User: The target is a protein-tyrosine phosphatase from Geodermatophilus: MTDPRSRAVGDSPPATAFHLLFVCTGNICRSAAAERLARRRLEELLGDAASAVQVRSAGTRGVVGAAVHPDSAAAVCALGGDVEGFTARRLRPRMITEADLVLTMTREHRQAVLALEPRALSRTFTLREAADLVRLAGSQAPDGDPRSLVGRMAAARRLRTGGAEDDIDDPIAGPPEAHARAVADIAECLDPVLDRVLRSPRGRVPR

The starting binder is a nanobody: DVQLVESGGGLVQPGGSLRLSCAASESISEYNSMAWYRQGPGEQRELVAVITSRGGAIYADSVKGRFTISRDNAKNMVYLLMSNLRPEDTAVYYCNRGKNGPWGQGTQVTVSS

The two are predicted to dock like this:
């Protein structure tokens, strides 16, 4: 492989890229919002280095090709995210296999991921669970490899009891208020996960 | 858990303004979103506005353009500035970190001619 232009056209991301996958049902509300809010937050945290994190999403019953639901899109945009160019996808086993961290909106979504790829157990969490586990696994990501913190999150799972409160409710049938609540909950959970798993060691202090 | 105490409610005429305050008993986490909810007579509690830790705000359609949510993390305060108040804004207003309880007593806002 000696042609630099083949890397610029159609090539896979660099082998060291961190792959983050969000999963919900339709991939037009919750996981779509999570993807776009996470991209915005990573740009803020990492600047130019944000390109080292591949953020994608999919749905267990994805509405393939659809845009973000208008009410979810409005909430994402109100929080500074960008939904332009989004197209929904159906969850496939290869997406799970390629992900370094899978974050689901509900426990049922987590079960669906594991039914497709049981070997992903140690890197698959509900988003609310992940937000709690990064705190329980330790105060800071060690040594700069986010995959080691993901492993410690899996080990810390025994320190908590999950339940219905780990689910982010589906806003699809609800009023705009339901979308606003879900999107705000996603944003709240994303921050500790992204800060602790992917934070640059440059000494920039979160607030 | 952080304890939240609402204040600033009262009786006001239609078209008036009121500023609600929410005091936290301890430092609000750098990640917490904060929200105002309201519950009118015989109604379910509904979201009015939410503000993320980074200052982004989302409003219910019924209050957009009239209400402003803000926060002061240094003082552990969240505010709701309500302008152009209407009788349908009459409710007990609650501050909370999200939809997970417990809920406090709230502060009554009554908009009456």
């Amino acid at each position: 492989m000696t042609d630099p232009r083949s890397r610029a056209v159609g090539d896979s991301p660099p082998a060291t890229a961190f792959h983050l996958l969000f999963v919900c049902t339709g991939n037009i509300c919750r996981s779509a919002a999570a993807e776009r809010l996470a991209r915005r937050r990573l740009e803020e945290l990492l600047g130019d280095a944000a390109s080292a994190v591949q953020v994608r999403s999919a749905g267990t019953r994805g509405v393939v090709g659809a845009a973000v639901h208008p009410d979810s899109a409005a909430a994402v945009c109100a929080l500074g995210g960008d939904v332009e160019g989004f197209t929904a996808r159906r969850l496939r086993p290869r997406m799970i296999t390629e992900a370094d961290l899978v974050l689901t909106m509900t426990r049922e979504h987590r079960q669906a991921v594991l039914a497709l790829e049981p070997r992903a157990l140690s890197r698959t969490f509900t988003l609310r669970e992940a937000a709690d586990l990064v705190r329980l696994a330790g105060s800071q990501a060690p040594d700069g490899d986010p995959r080691s913190l993901v492993g410690r999150m899996a080990a810390a799972r025994r320190l908590r009891t999950g339940g219905a409160e780990d689910d982010i409710d589906d806003p699809i049938a609800g009023p705009p208020e339901a979308h606003a609540r879900a999107v705000a909950d996603i944003a709240e959970c994303l921050d500790p996960v992204l800060d602790r798993v992917l934070r640059s060691p440059r000494g920039r202090v979160p607030r | 858990d952080v304890q939240l105490v609402e204040s600033g409610g009262g009786l006001v005429q239609p078209g008036g303004s009121l500023r609600l305050s929410c005091a936290a008993s301890e430092s609000i986490s750098e990640y917490n979103s904060m929200a105002w909810y309201r519950q009118g007579p015989g109604e379910q509690r509904e979201l009015v506005a939410v503000i993320t830790s980074r200052g982004g705000a989302i409003y219910a359609d019924s209050v957009k353009g009239r209400f402003t949510i803000s926060r002061d993390n240094a003082k552990n305060m969240v505010y709701l500035l309500m302008s152009n108040l209407r009788p349908e804004d009459t409710a007990v207003y609650y501050c909370n970190r999200g939809k997970n309880g417990p809920w406090g007593q709230g502060t009554q806002v009554t908009v009456s001619s």

Where does it sit?

Expert: Mainly against target helices, on a hydrophobic patch (A75, A78, L79, A180, A184) bordered by R41, R181 and the acidic E44, E177, D185, E188 and D191, with loop residues D167 and D169 nearby. Numbering is sequential, without an antibody scheme. All structures and binding outcomes here come from modeling, not measurement. Each variant is compared with the template, the best design so far.

User: What about I to N at position 58? This CDR2 isoleucine packs against target A75, L79 and A180.

Expert: Predicted affinity falls sharply, and no reliable pose emerges. A polar amide probably suits this hydrophobic patch poorly.

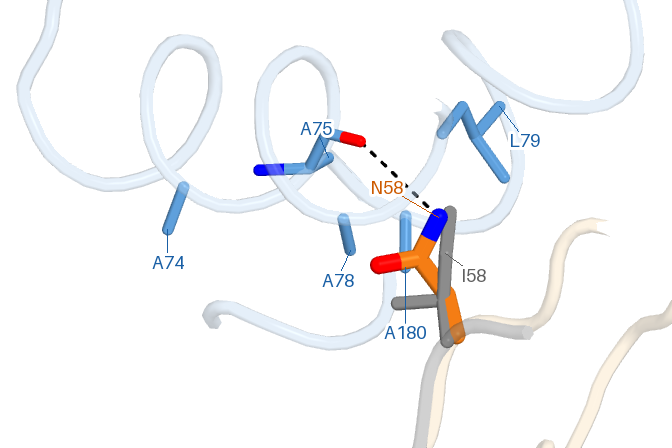
I to N at position 58 near target A75, L79 and A180, with the old side chain gray, the new orange and target residues blue. In every panel, a dashed line is a polar contact in that particular model; a bond that most other predictions lack is treated as absent in the text.

User: Y to W at position 31, with S to N at 53? In CDR1, Y31 rests on target D191 and P192 and hydrogen-bonds to D195; in CDR2, S53 grazes D191.

Expert: The variant ranks far lower. Its placement is uncertain, and neither substitution can be blamed individually.

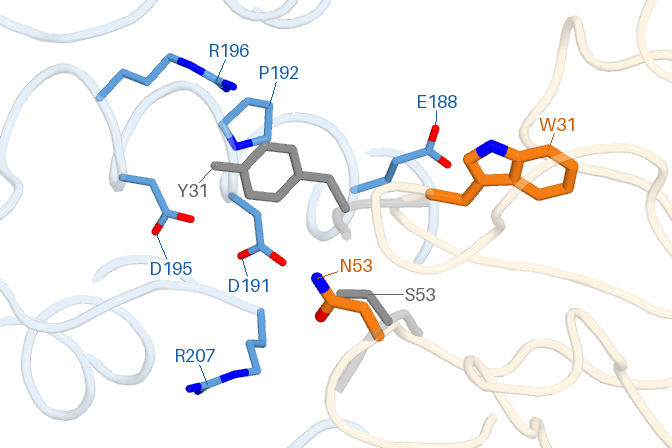
Y to W at 31 and S to N at 53, overlaid on the template's pose near target E188, D191 and D195.

User: G to S at position 56, in CDR2, where glycine just brushes target L79?

Expert: It ranks lower. Serine also only brushes L79. Binder S33 gains a hydrogen bond to target D185, while binder Y31 loses its bond to D195. The loop may prefer glycine's flexibility.

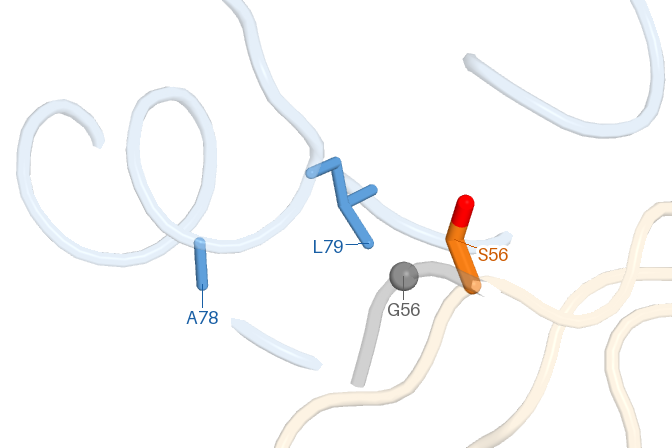
G to S at 56 beside target A78 and L79.

User: Y to K at position 31, replacing the tyrosine against target D191, P192 and D195?

Expert: Predicted affinity rises, making this the template. Lysine forms a salt bridge with target D132, so its charge plausibly suits the acidic surroundings. Binder S33 also gains a hydrogen bond to D185, and binder T52 packs against A184.

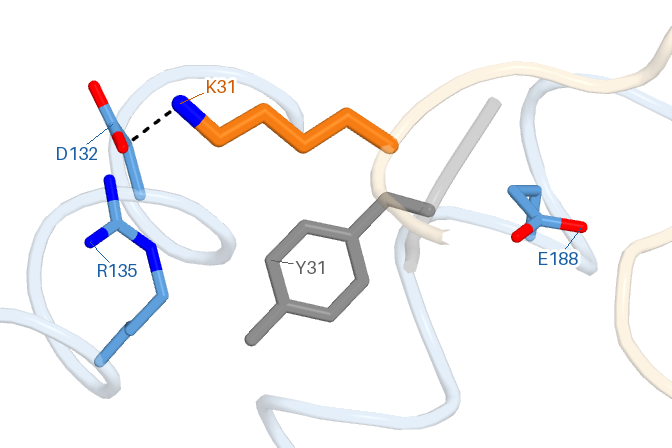
Y to K at 31 near target D132, R135 and E188.

User: K to D at position 31 and S to D at 33? K31 pairs with target D132, while S33, also in CDR1, hydrogen-bonds to R181 and D185 and touches A184.

Expert: The pair is predicted to destabilize the complex severely, leaving no dependable pose. Added negative charge beside target acids is a likely cause, though the substitutions aren't separated.

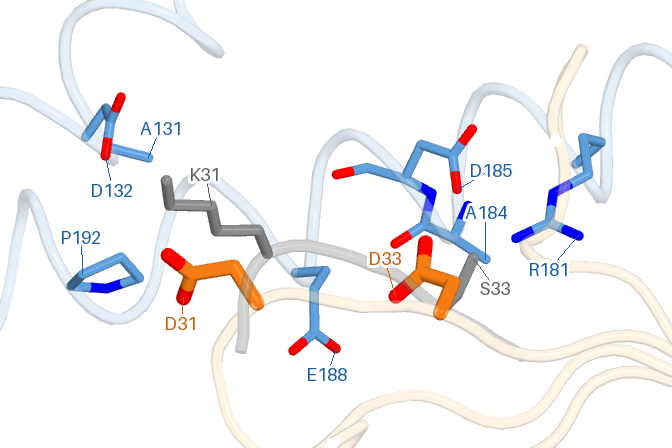
K to D at 31 and S to D at 33, overlaid on the template's pose near target D132, R181 and D185.

User: R to Y at position 54? This CDR2 arginine lies against the target's like-charged R41 but forms salt bridges with E44 and D191.

Expert: Predicted affinity drops steeply. Tyrosine only skims target A187 and D191, and binder T52 leaves A184. Arginine's reach toward the acids apparently outweighs any repulsion from R41.

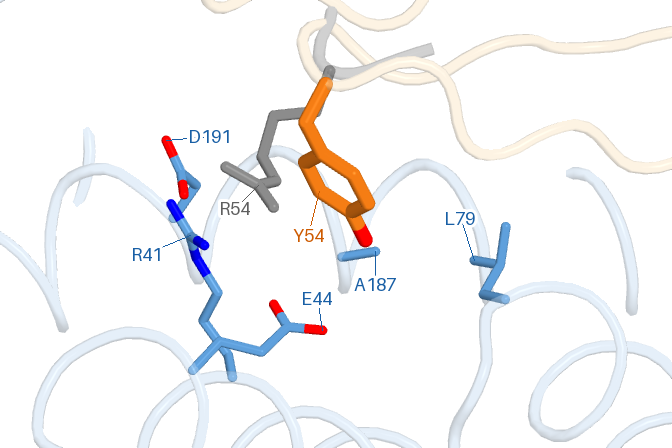
R to Y at 54 among target R41, E44, A187 and D191.

User: K to M at position 99, the CDR3 lysine paired with target D169?

Expert: This ranks much lower, without a trustworthy pose. Methionine cannot form the salt bridge, and a hydrophobic side chain may be unwelcome beside that acidic loop.

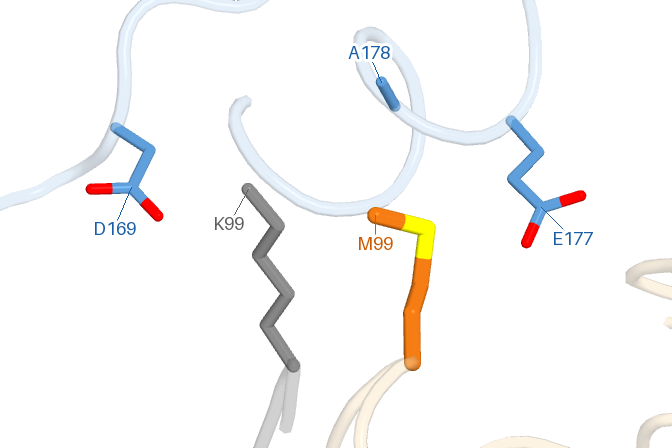
K to M at 99 near target D169 and E177.

User: E to R at position 30, with K to Y at 31? E30, in CDR1, grazes target R135 and E188; K31 pairs with D132.

Expert: The ranking is essentially unchanged, so the template stays. Arginine finds no steady partner, and tyrosine only brushes target E188. The D132 salt bridge seems dispensable in this combination.

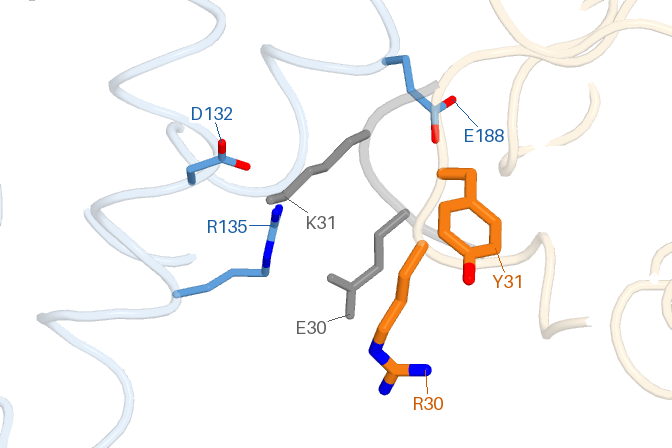
E to R at 30 and K to Y at 31 near target D132, R135 and E188.

User: E to I at position 30 and V to I at 50? E30 lightly touches target R135 and E188, and V50, in CDR2, packs against A184.

Expert: Together they are predicted to stabilize the complex, and both carry forward. I30 makes no lasting contact, while I50 spreads across target A180, R181 and A184. Fuller packing may explain the gain, though removing E30's charge could contribute. Binder S33 trades its D185 bond for a backbone hydrogen bond with E188, and binder T52 leaves A184.

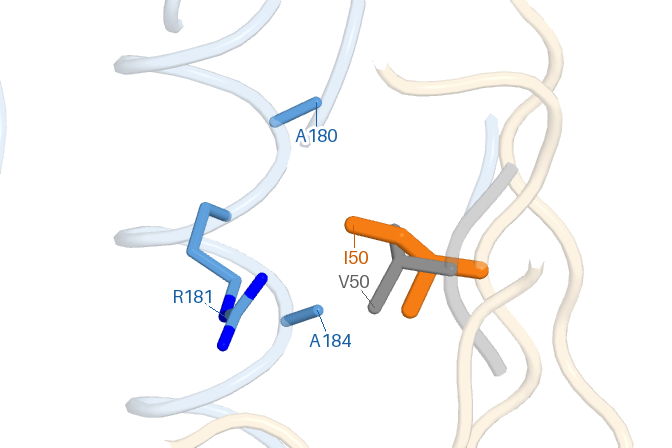
V to I at 50 against target A180, R181 and A184.

User: S to W at position 33, where serine now has only that backbone bond with target E188?

Expert: This ranks higher and becomes the template. Tryptophan keeps the bond, lies across target R181, A184, D185 and E188, and hydrogen-bonds to D185. Its broad ring probably covers helix surface that serine leaves open. Binder framework residue L47 also gains a backbone hydrogen bond with E177.

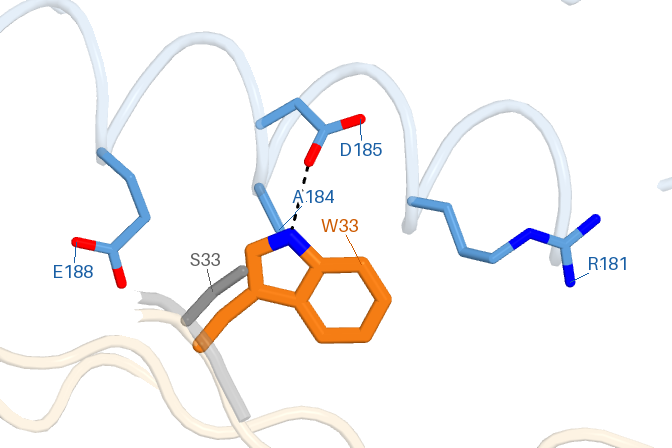
S to W at 33 against target R181, A184, D185 and E188.

User: N to L at position 32 and K to S at 99? N32, in CDR1, grazes target E188; K99 pairs with D169.

Expert: Predicted affinity holds steady, and neither is kept. Leucine likewise grazes E188, and serine brushes target R181 and D185. The D169 salt bridge is therefore not essential here. Serine may be tolerated better than methionine, or the newer template may compensate.

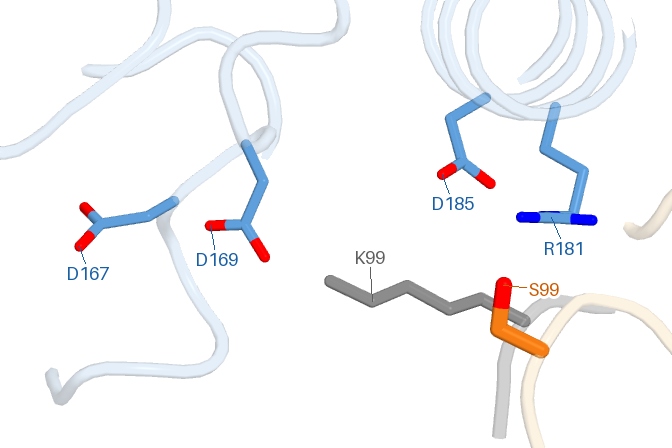
K to S at 99 near target D169, R181 and D185.

User: N to S at position 32 alone, replacing that light touch on target E188?

Expert: It ranks about level, leaving the template in place. Serine makes the same glancing contact, suggesting a peripheral position. Binder R54 regains a salt bridge with target D191, without evident benefit.

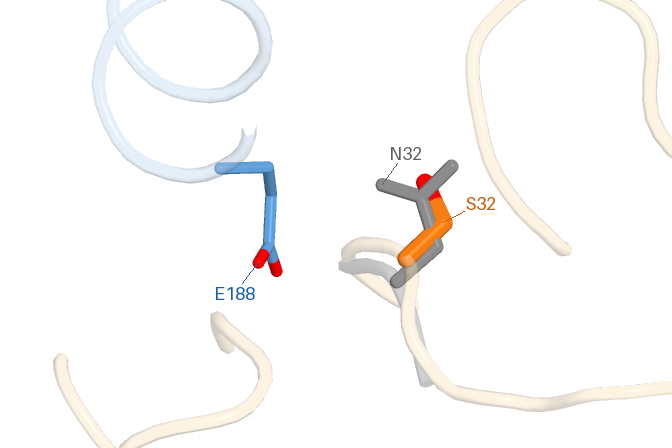
N to S at 32 beside target E188.

User: W to R at position 33 and R to N at 54? W33 covers target R181, A184, D185 and E188; R54 lies against R41 and D191.

Expert: A large fall in predicted affinity follows. R33 forms a salt bridge with target D185 and keeps the E188 backbone bond, but no longer packs on R181 or E188. N54 only hydrogen-bonds to D191. Lost packing at either position could be responsible.

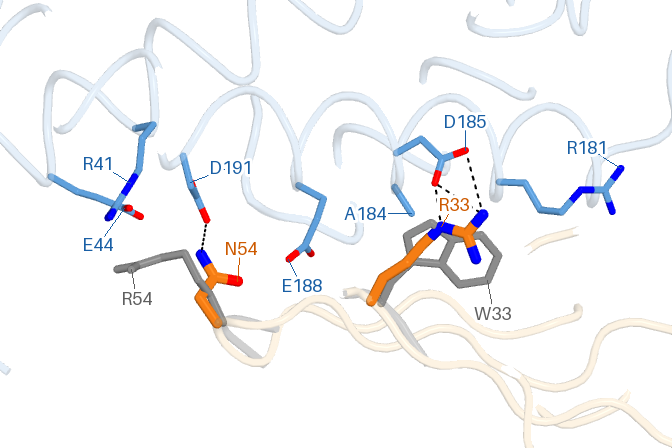
W to R at 33 and R to N at 54 near target R41, R181, D185 and D191.

User: W to S at position 33, with I to V at 58? W33 spans that same helix face, and I58 contacts target A75, A78, L79 and A180.

Expert: The variant ranks far below the template. Serine bonds to target R181 and E188 but gives up A184 and D185, valine misses A78, and binder L47 loses its E177 bond. Undoing the tryptophan probably costs something, and the shorter valine may add to it.

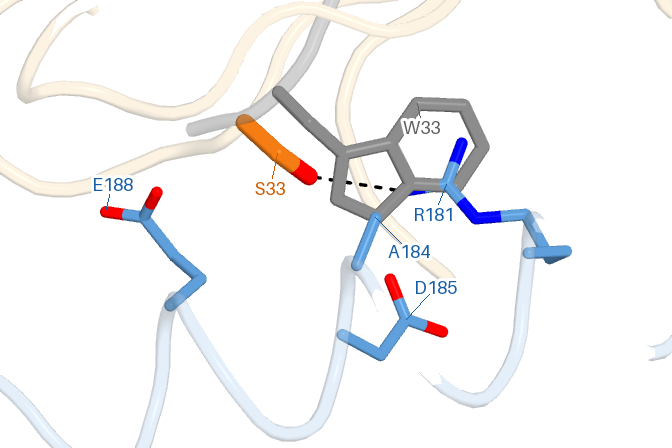
W to S at 33 near target R181, A184, D185 and E188.

User: N to R at position 32, again the residue brushing target E188?

Expert: There is no clear change in predicted affinity, so it isn't adopted. Arginine forms a salt bridge with E188, but binder S53 loses its hydrogen bonds to that glutamate. The exchange may cancel out.

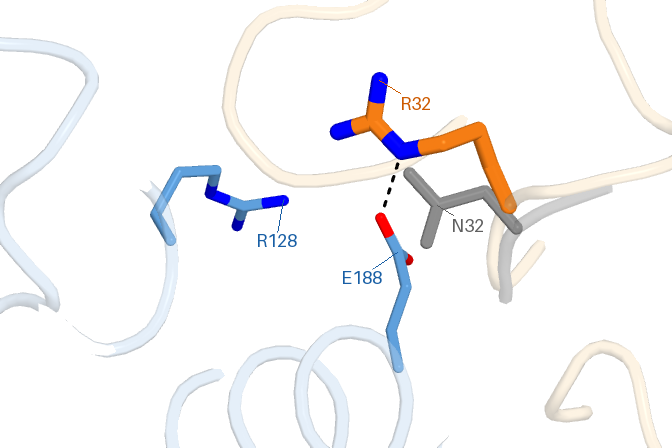
N to R at 32 near target R128 and E188.

User: I to V at position 50 and T to I at 52? I50 sits on target A180, R181 and A184, and T52, in CDR2, on L79.

Expert: These are predicted to destabilize the complex. V50 barely reaches target A184, although I52 packs against L79, A184 and A187, and binder R54 pairs with D191. Extra bulk at 52 seemingly cannot replace packing at 50, but their effects aren't isolated.

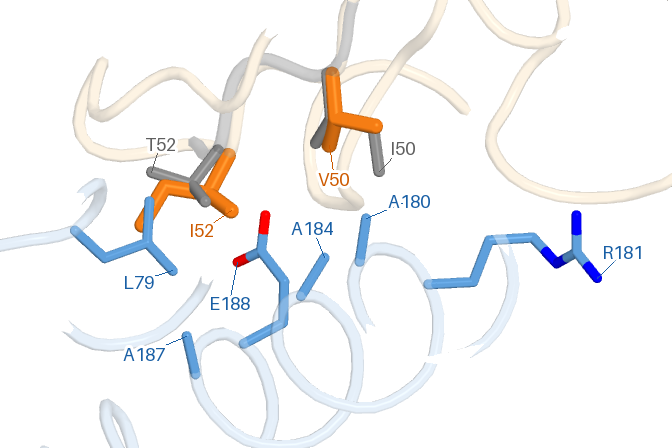
I to V at 50 and T to I at 52 near target L79, A180, A184 and A187.

User: K to S at position 31 and N to G at 32? Both now only skim target E188.

Expert: The variant ranks alongside the template, which stays. S31 has no steady contact, and G32 still skims E188. Neither side chain appears to contribute much in this pose.

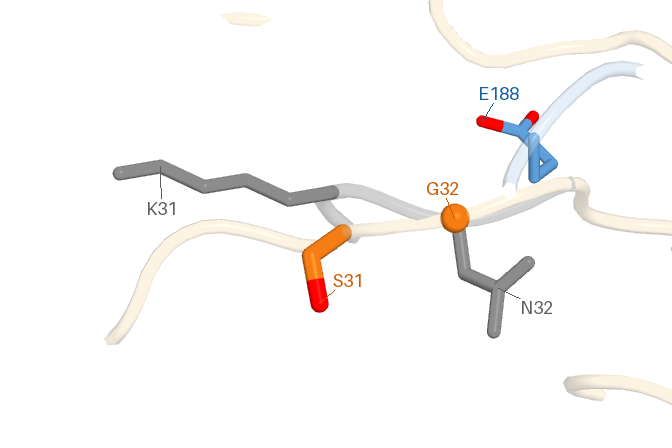
K to S at 31 and N to G at 32 near target E188.

User: Which design ranks highest overall?

Expert: The one combining E to I at 30, Y to K at 31, S to W at 33 and V to I at 50. It ranks far above the start, with a confidently modeled interface: DVQLVESGGGLVQPGGSLRLSCAASESISIKNWMAWYRQGPGEQRELVAIITSRGGAIYADSVKGRFTISRDNAKNMVYLLMSNLRPEDTAVYYCNRGKNGPWGQGTQVTVSS

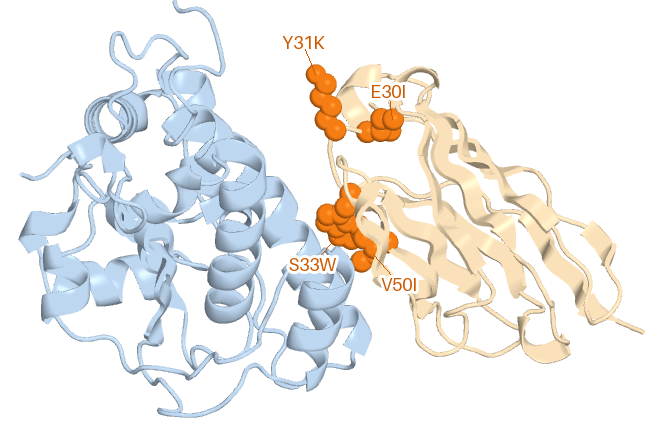
The final complex, with target pale blue, binder pale orange and substituted side chains as orange spheres.

User: What does this target want from a binder?

Expert: The predictions favor close packing along its helices: tryptophan at binder position 33 across target R181, A184, D185 and E188, isoleucine at 50 over A180 and A184, and isoleucine at 58 on the patch around L79. They also favor arginine at 54 near target D191 and glycine at 56. Binder L47, T52 and S53 add contacts with target E177, L79 and E188, respectively. Binder K99 pairs with D169, though serine is tolerated in one combination, and binder positions 30 to 32 appear permissive, with little contact in the final pose.

The models argue against asparagine at 58, tyrosine at 54, methionine at 99, paired aspartates at 31 and 33, and trading packing at 33 or 50 for smaller side chains.